# Designing a nanobody against the molybdopterin synthase sulfur carrier subunit

The target was the molybdopterin synthase sulfur carrier subunit from Pseudomonadota: MDTAVKENAQQSGITVRVRFIGDLPAITGQRTRTVNLPKGATVASLFESLTQTYGKDFSLRLFSRPGKLHHTIFIFVDGEDYNERDGLAAKLGESSEVELLMLPVICGG

The starting nanobody, numbered sequentially along its chain, was: EVQLVESGGGLVQAGESLRLSCAASGSTDGISMMGWYRQPPGKQREGVAAIYGDIFTNYAESVKGRFAISKANAKNTVYLQMNSLRPEDTAVYYCKVRIGITPYWGQGTQVTVSS

Co-folded model of the target and the binder:
């Protein structure tokens, strides 16, 4: 387990400001969080970091299966919707603002 | 199996307003996003405004303060109120609806803003 070593090596990377929208603040306990990630980090890297912070229940609420986001999850990087392009693979800049939206579950029947 | 019917486009003078409508029908359970994109003459299609569920709206910077998106959930209809129109708003405006991960697009409605 090398989590602490990785975090020390990664402090000189990028700073990501995350805003939690919809149902996410109830899961995370906060509306915003600043996350430091290595240079070259992606949205997927951000989710891994958030999962370490908020636990497995966070990940289970965001993903329908490994590598696949629930259809209620929307990702905005610097105001642009990334869900239909390179969503999880999108690279984050040196100072990025990411909005994570979880829509409430809506019963259709 | 989802049908989108757009209306409200036309020719107007700069400074005037238009209101676009897009009604979704068919297999519409689970709509997660409704929005508007536009394609100016000779340019790529670009996002204009979108509403996600009932709780989040997103606008292109060029239209903030002038355009307002809204929806009527009972009618599965999304609206774009376009105020203070400028010639650079001239474009074909497309409705987009997302159900699950699948996007659906309207056929487009022309908006032309003359000086």
């Amino acid at each position: 387990m090398d989590t602490a070593v990785k975090e020390n090596a990664q402090q000189s990377g990028i700073t990501v400001r995350v805003r939690f929208i919809g149902d996410l603040p109830a899961i995370t306990g906060q509306r915003t969080r600043t996350v430091n990630l290595p240079k070259g980090a992606t949205v997927a890297s951000l989710f891994e970091s958030l999962t370490q912070t908020y636990g497995k229940d966070f990940s289970l609420r965001l993903f329908s299966r490994p590598g696949k986001l629930h259809h209620t999850i929307f990702i905005f990087v610097d105001g642009e919707d990334y869900n239909e392009r390179d969503g999880l693979a999108a690279k984050l800049g040196e100072s990025s603002e990411v909005e994570l939206l979880m829509l409430p579950v809506i019963c259709g029947g | 199996e989802v049908q989108l019917v757009e209306s409200g486009g036309g020719l107007v003078q700069a400074g005037e307003s238009l209101r676009l409508s897009c009604a979704a029908s068919g297999s519409t359970d689970g709509i997660s996003m409704m929005g508007w994109y536009r394609q100016p003459p000779g340019k790529q299609r670009e996002g204009v405004a979108a509403i996600y569920g009932d709780i989040f709206t997103n606008y292109a910077e060029s239209v903030k303060g002038r355009f307002a998106i809204s929806k009527a959930n009972a009618k599965n209809t999304v609206y774009l109120q376009m105020n203070s129109l400028r010639p650079e708003d001239t474009a074909v405006y497309y409705c987009k609806v997302r159900i699950g991960i699948t996007p659906y697009w309207g056929q487009g409605t022309q908006v032309t803003v003359s000086s």

Nothing was measured, and every structure and outcome here is a computed prediction.

## CDR2 and the target's strands

The first variant combined Y52->M, I55->H and N58->W in CDR2, and the modelled interface deteriorated. Binder Y52 had lain against target F74, F76 and L101 and hydrogen-bonded to D81. Binder I55 had touched target L101 and L103, while N58 had bonded to the target's G79 backbone. No reliable pose emerged, and the starting design remained the incumbent.

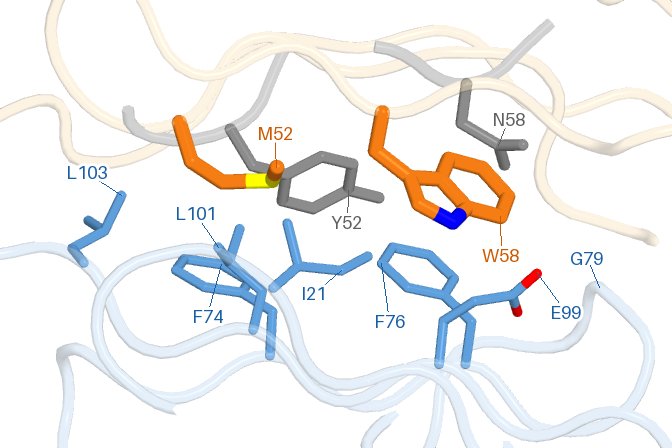
Y52->M and N58->W near target F74, F76 and G79, with old side chains gray, new ones orange and target residues blue. Here and below, any dashes link polar atoms that lie close in one sampled model; some don't hold up in repeat predictions, and the text doesn't count them.

Y52->L alone was predicted to be severely damaging. Leucine kept the hydrophobic character but had neither the ring nor the hydroxyl that could bond to target D81, and the nanobody could not be placed with confidence.

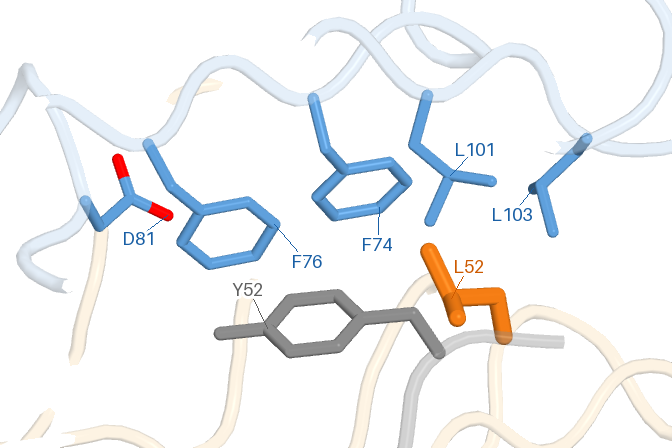
Y52->L beside target F74, F76, D81 and L101.

With Y52->I, G53->M and K96->E, the modelled interface deteriorated sharply, leaving no dependable pose. Besides removing the tyrosine, this variant added bulk where binder G53 had grazed target L103. It also turned CDR3's K96, the salt-bridge partner of target E84, into a potentially repulsive acid. Any of these could have contributed.

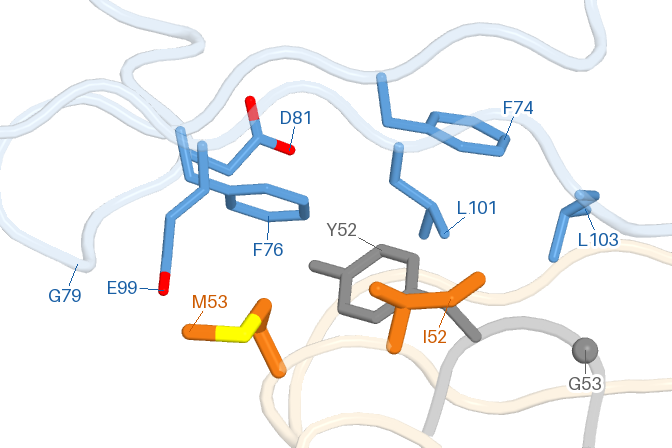
Y52->I and G53->M near target F74, F76 and L103.

## Around target F74 and F76

S32->L in CDR1 improved the modelled interface and became the incumbent. The serine had touched only target F74, whereas leucine also reached H71 and L103, and binder R98 gained a hydrogen bond to the target's H71 backbone. The larger nonpolar side chain probably filled space that serine had left open.

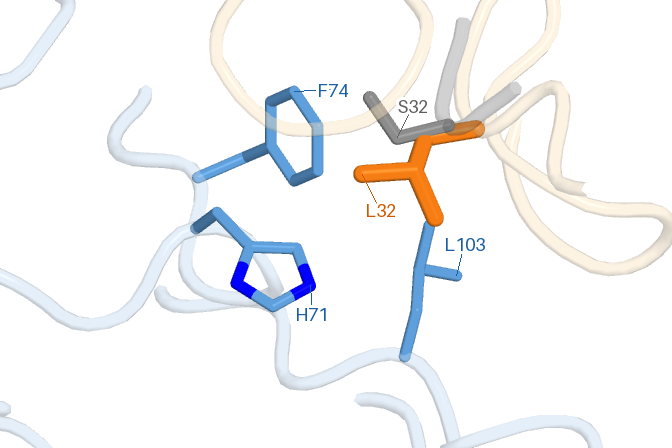
S32->L among target H71, F74 and L103.

R98->K in CDR3 was predicted to be tolerated, but was not carried forward. Like arginine, lysine lay against target F74 and bonded to the H71 backbone, suggesting that either long, basic side chain would serve. Binder I101 gained packing on target H71, while binder L32 lost F74.

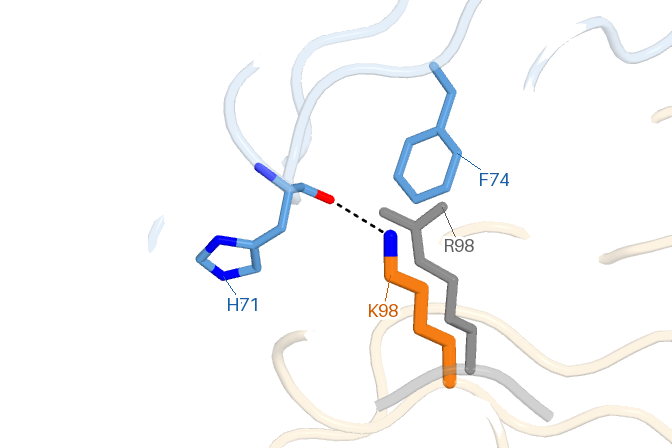
R98->K beside target H71 and F74.

N58->R left the modelled interface about level, and the incumbent stood. Arginine preserved the asparagine's contact with target F76 and its bond to the G79 backbone, adding packing on G79 and a salt bridge to E99. Losses elsewhere may have offset this, since binder I55 left target L101 and binder R98 lost its bond to H71.

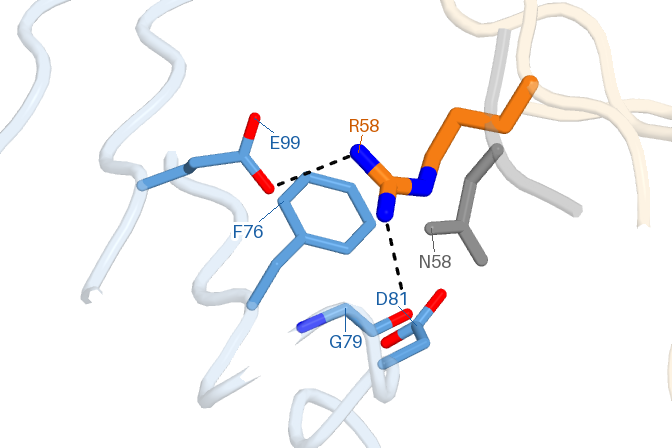
N58->R near target F76, G79 and E99.

Y52->M, now on its own, was predicted to be highly damaging. The flexible methionine replaced a ring that had spanned target F74, F76 and L101 and bonded to D81, and no credible pose was found.

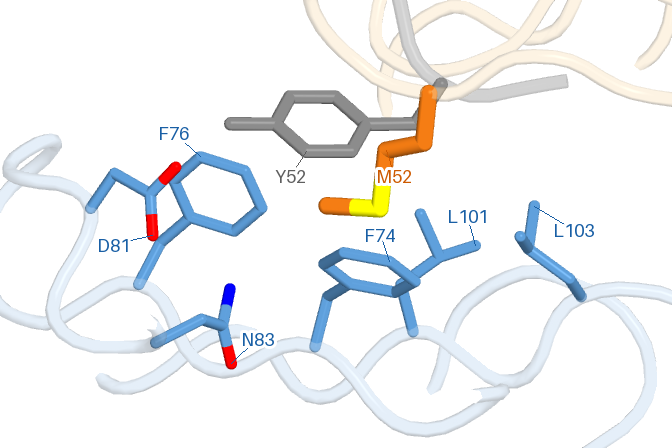
Y52->M facing target F74, F76, D81 and L101.

The modelled interface deteriorated greatly under L32->F, F56->N and R98->L. Binder F56 had covered target I21, F76, E99 and L101, a mostly nonpolar surface that asparagine would be expected to suit poorly. However, both other changes altered residues touching target F74, and without a settled pose the effects could not be separated.

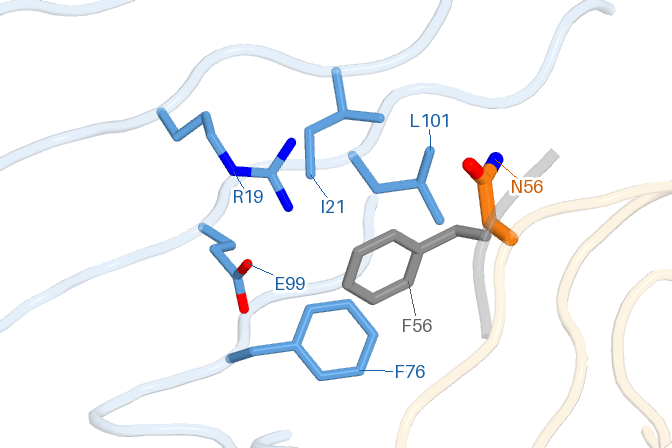
F56->N near target I21, F76 and L101, with the variant laid onto the earlier design's pose.

L32->I, F56->L and N58->G together were also predicted to be very damaging, with no trustworthy pose. The binder kept nonpolar residues at 32 and 56, though of different shapes, while glycine removed the side chain that had met target F76 and G79. Hydrophobicity at those two positions was apparently not sufficient.

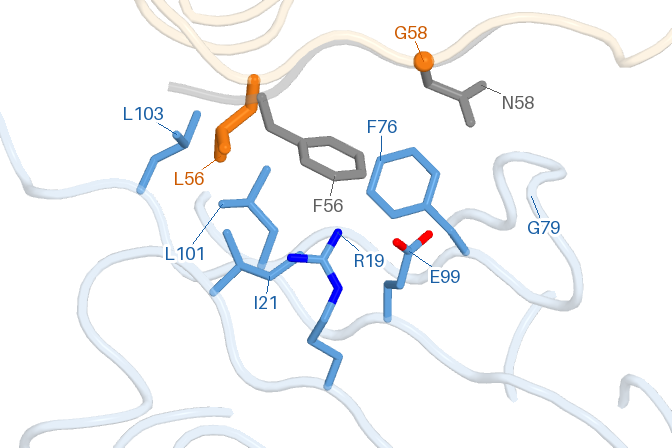
F56->L and N58->G near target I21, F76 and G79, superimposed on the earlier design's pose.

## The patch around target L101 and L103

Y52->V was predicted to be tolerated, though it did not displace the incumbent. Valine gave up the bond to target D81 but held F74, F76 and L101 and added L103. Binder M33, Y37 and N58 gained packing on target F74, E84 and G79, respectively. Thus neither the ring nor its hydrogen bond was indispensable, although the contacts did not explain why valine fared so much better than leucine or methionine.

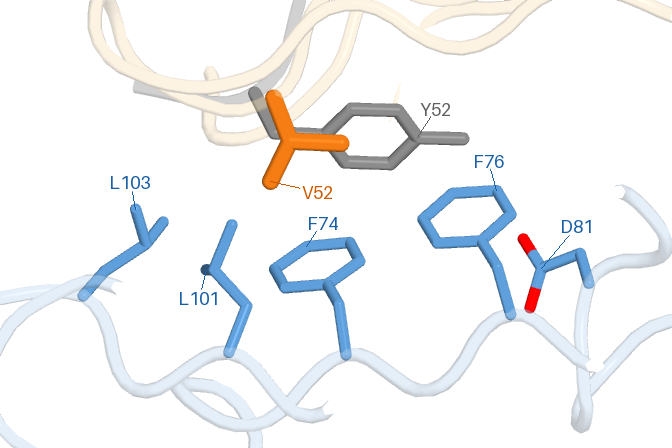
Y52->V among target F74, F76, L101 and L103.

G53->W, I55->V and I101->S made the modelled interface deteriorate steeply. The tryptophan reached target L103 and I106, and binder Y52 also picked up L103. However, the shorter V55 lost target L101 and only brushed L103, while binder S101 lost isoleucine's faint contact with H71. The new packing seemingly could not compensate.

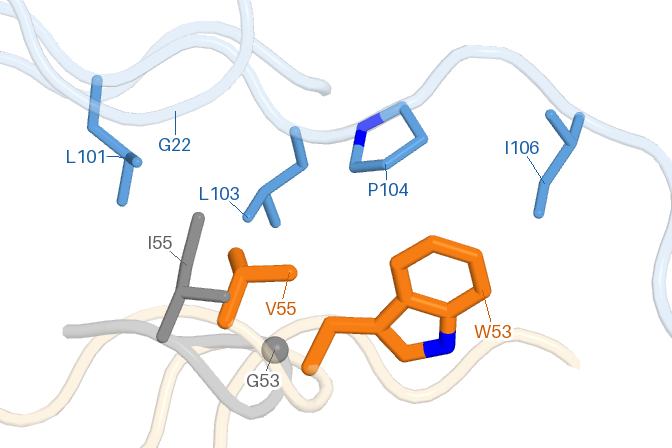
I55->V and G53->W near target L101, L103 and I106.

A heavy penalty was predicted for Y52->S, which yielded no reliable pose. Serine retained a hydroxyl, but was probably too short to reach target D81 and too polar to cover F74, F76 and L101 as tyrosine or valine had.

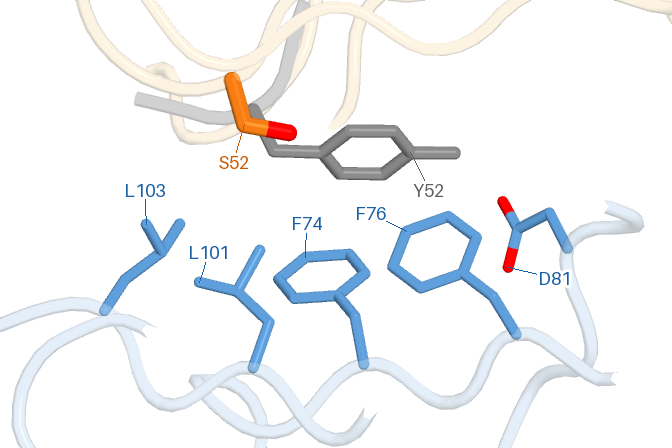
Y52->S near target F74, F76 and D81, overlaid on the earlier design's pose.

## Target H71, E99 and their surroundings

Combining F56->S, R98->K and I101->Y was predicted to be strongly damaging, and the pose was uncertain. Lysine had been tolerated alone, which directed suspicion toward the ring removed from target I21, F76 and L101, or the ring introduced near H71. This variant could not distinguish them.

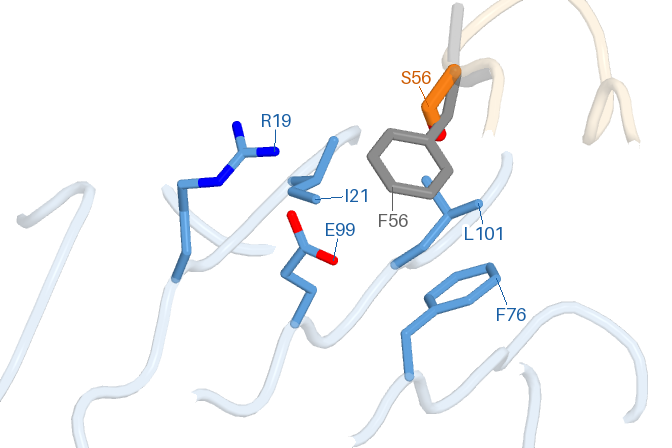
F56->S near target I21, F76 and L101, placed on the earlier design's pose.

With Y52->M, N58->H and G100->T, the modelled interface deteriorated. Methionine kept tyrosine's three hydrophobic partners without the bond to target D81, which binder Y37 now made. Histidine exchanged asparagine's bond to target G79 for one to E99, and threonine, like glycine, only skimmed H71. The pose shifted, with binder I55 losing target L101 and L103 and binder F56 trading F76 for G22, which may have outweighed the gains.

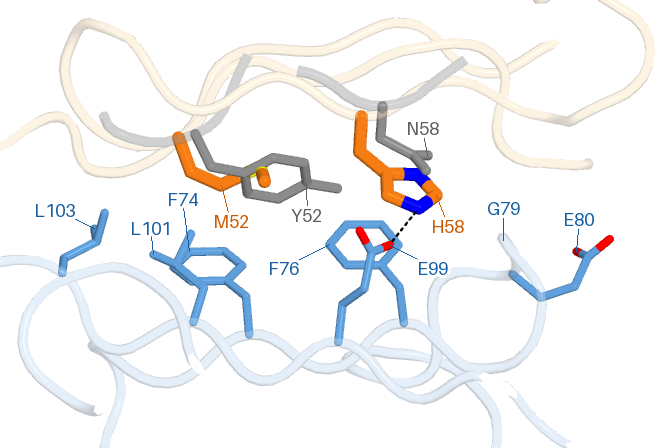
Y52->M and N58->H near target F74, F76, G79 and E99.

N58->R, R98->K and I101->Y were jointly predicted to be advantageous, and all three entered the incumbent. Arginine again bridged to target E99, while lysine kept F74 but lacked the bond to H71. Where isoleucine had merely grazed target H71, tyrosine lay against K68, H70 and H71 and hydrogen-bonded to S64 and the L69 and H71 backbones. An aromatic ring with a polar tip plausibly suited this polar loop. The other two changes had each been neutral alone, but tyrosine was never isolated, so the gain belonged to the combination.

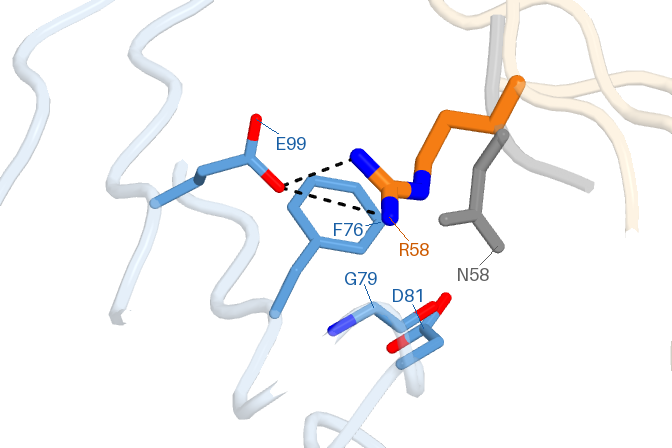
N58->R beside target F76, G79 and E99.

On this background, F56->S was predicted to be tolerated, and the incumbent was retained. Serine lost target I21 and F76 and scarcely reached L101. Binder R58 lost its contacts with target G79, while binder Y52 gained packing on D81. This sequence differed from the earlier S56 variant only by having R58, so the arginine apparently made the ring at 56 dispensable, perhaps through its salt bridge.

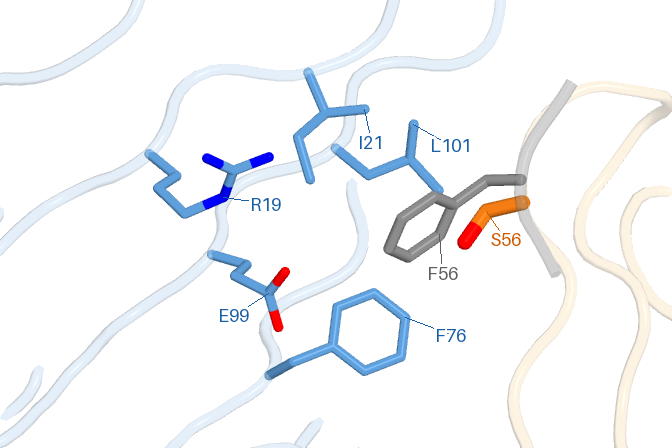
F56->S facing target I21, F76, E99 and L101.

## Target E84 and the neighbouring surface

K98->P caused a large deterioration in the modelled interface. Proline lost lysine's hold on target F74, and its constrained backbone may have reshaped CDR3. The nanobody shifted, with L32 and F56 gaining target T72 and L103, respectively. Meanwhile, binder I55 lost target L103, F56 lost F76, and R58 lost its bond to G79.

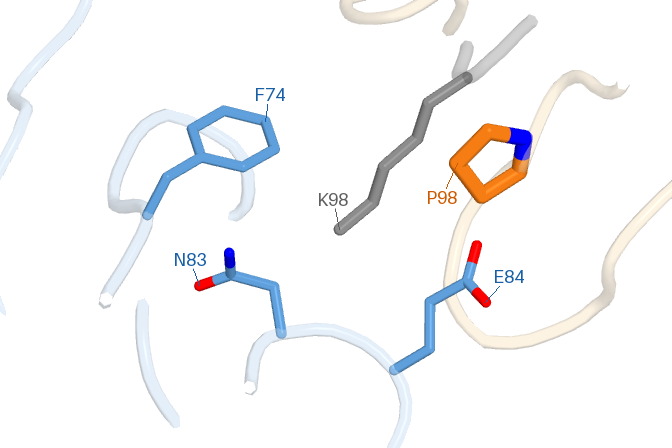
K98->P near target F74, N83 and E84.

The modelled interface improved with D29->S, F56->L and P103->Y, which were all kept. In CDR1, serine lightly touched target G108, where aspartate had made no lasting contact. Leucine held target F76 and L101 but released I21, and CDR3's new tyrosine packed against E84, which proline had hardly reached. Binder K98 gained a bond to the target's H71 backbone, while Y101 lost its bond to L69. Broader coverage of E84 may have helped, but no change was tested separately.

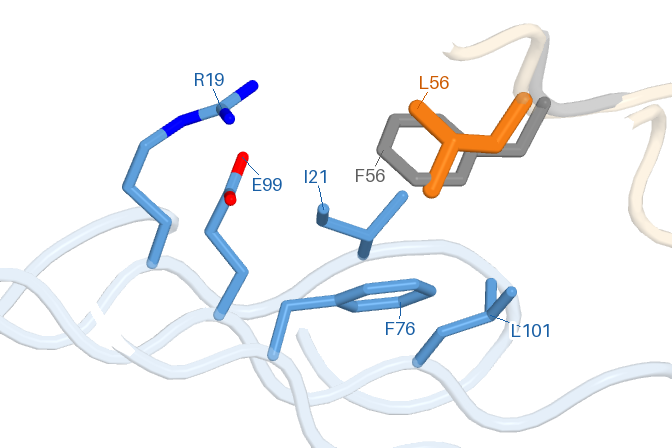
F56->L near target I21, F76 and L101.

## The interface as a whole

The best design overall carried D29->S, S32->L, F56->L, N58->R, R98->K, I101->Y and P103->Y. Its modelled interface was confidently placed and greatly improved over the start.

Its sequence was: EVQLVESGGGLVQAGESLRLSCAASGSTSGILMMGWYRQPPGKQREGVAAIYGDILTRYAESVKGRFAISKANAKNTVYLQMNSLRPEDTAVYYCKVKIGYTYYWGQGTQVTVSS

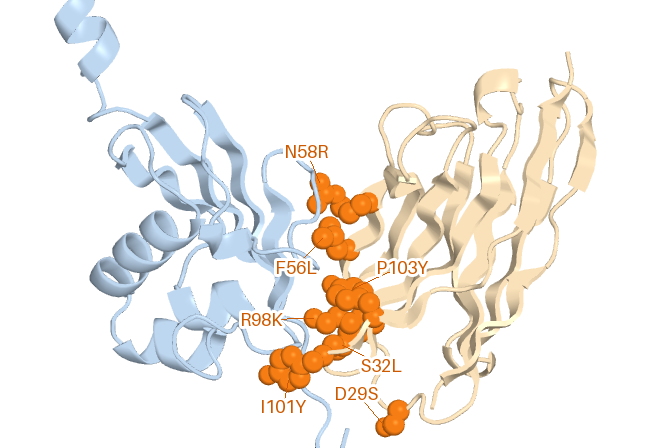
The final complex, with the target pale blue, the binder pale orange and side chains that differ from the start as orange spheres.

The predictions favored nonpolar coverage of target F74, F76, L101 and L103 by binder L32, M33, Y52, I55 and L56. Leucine at 32 was the only change that helped in isolation. Position 52 was selective, accepting tyrosine or valine but not leucine, methionine or serine. Position 56 was more forgiving once R58 was present.

Around that core, the favored design paired binder R58 with target E99 and G79, and K96 with E84. It placed a long, basic residue at 98 against target F74 and H71, and tyrosines at 101 and 103 against the target's K68–H71 loop and E84. The predictions argued against proline at 98 and against thinning position 56 without R58. Charge reversal at 96, bulk at 53 and replacement of I55 also warranted caution, though each was tried only alongside other changes.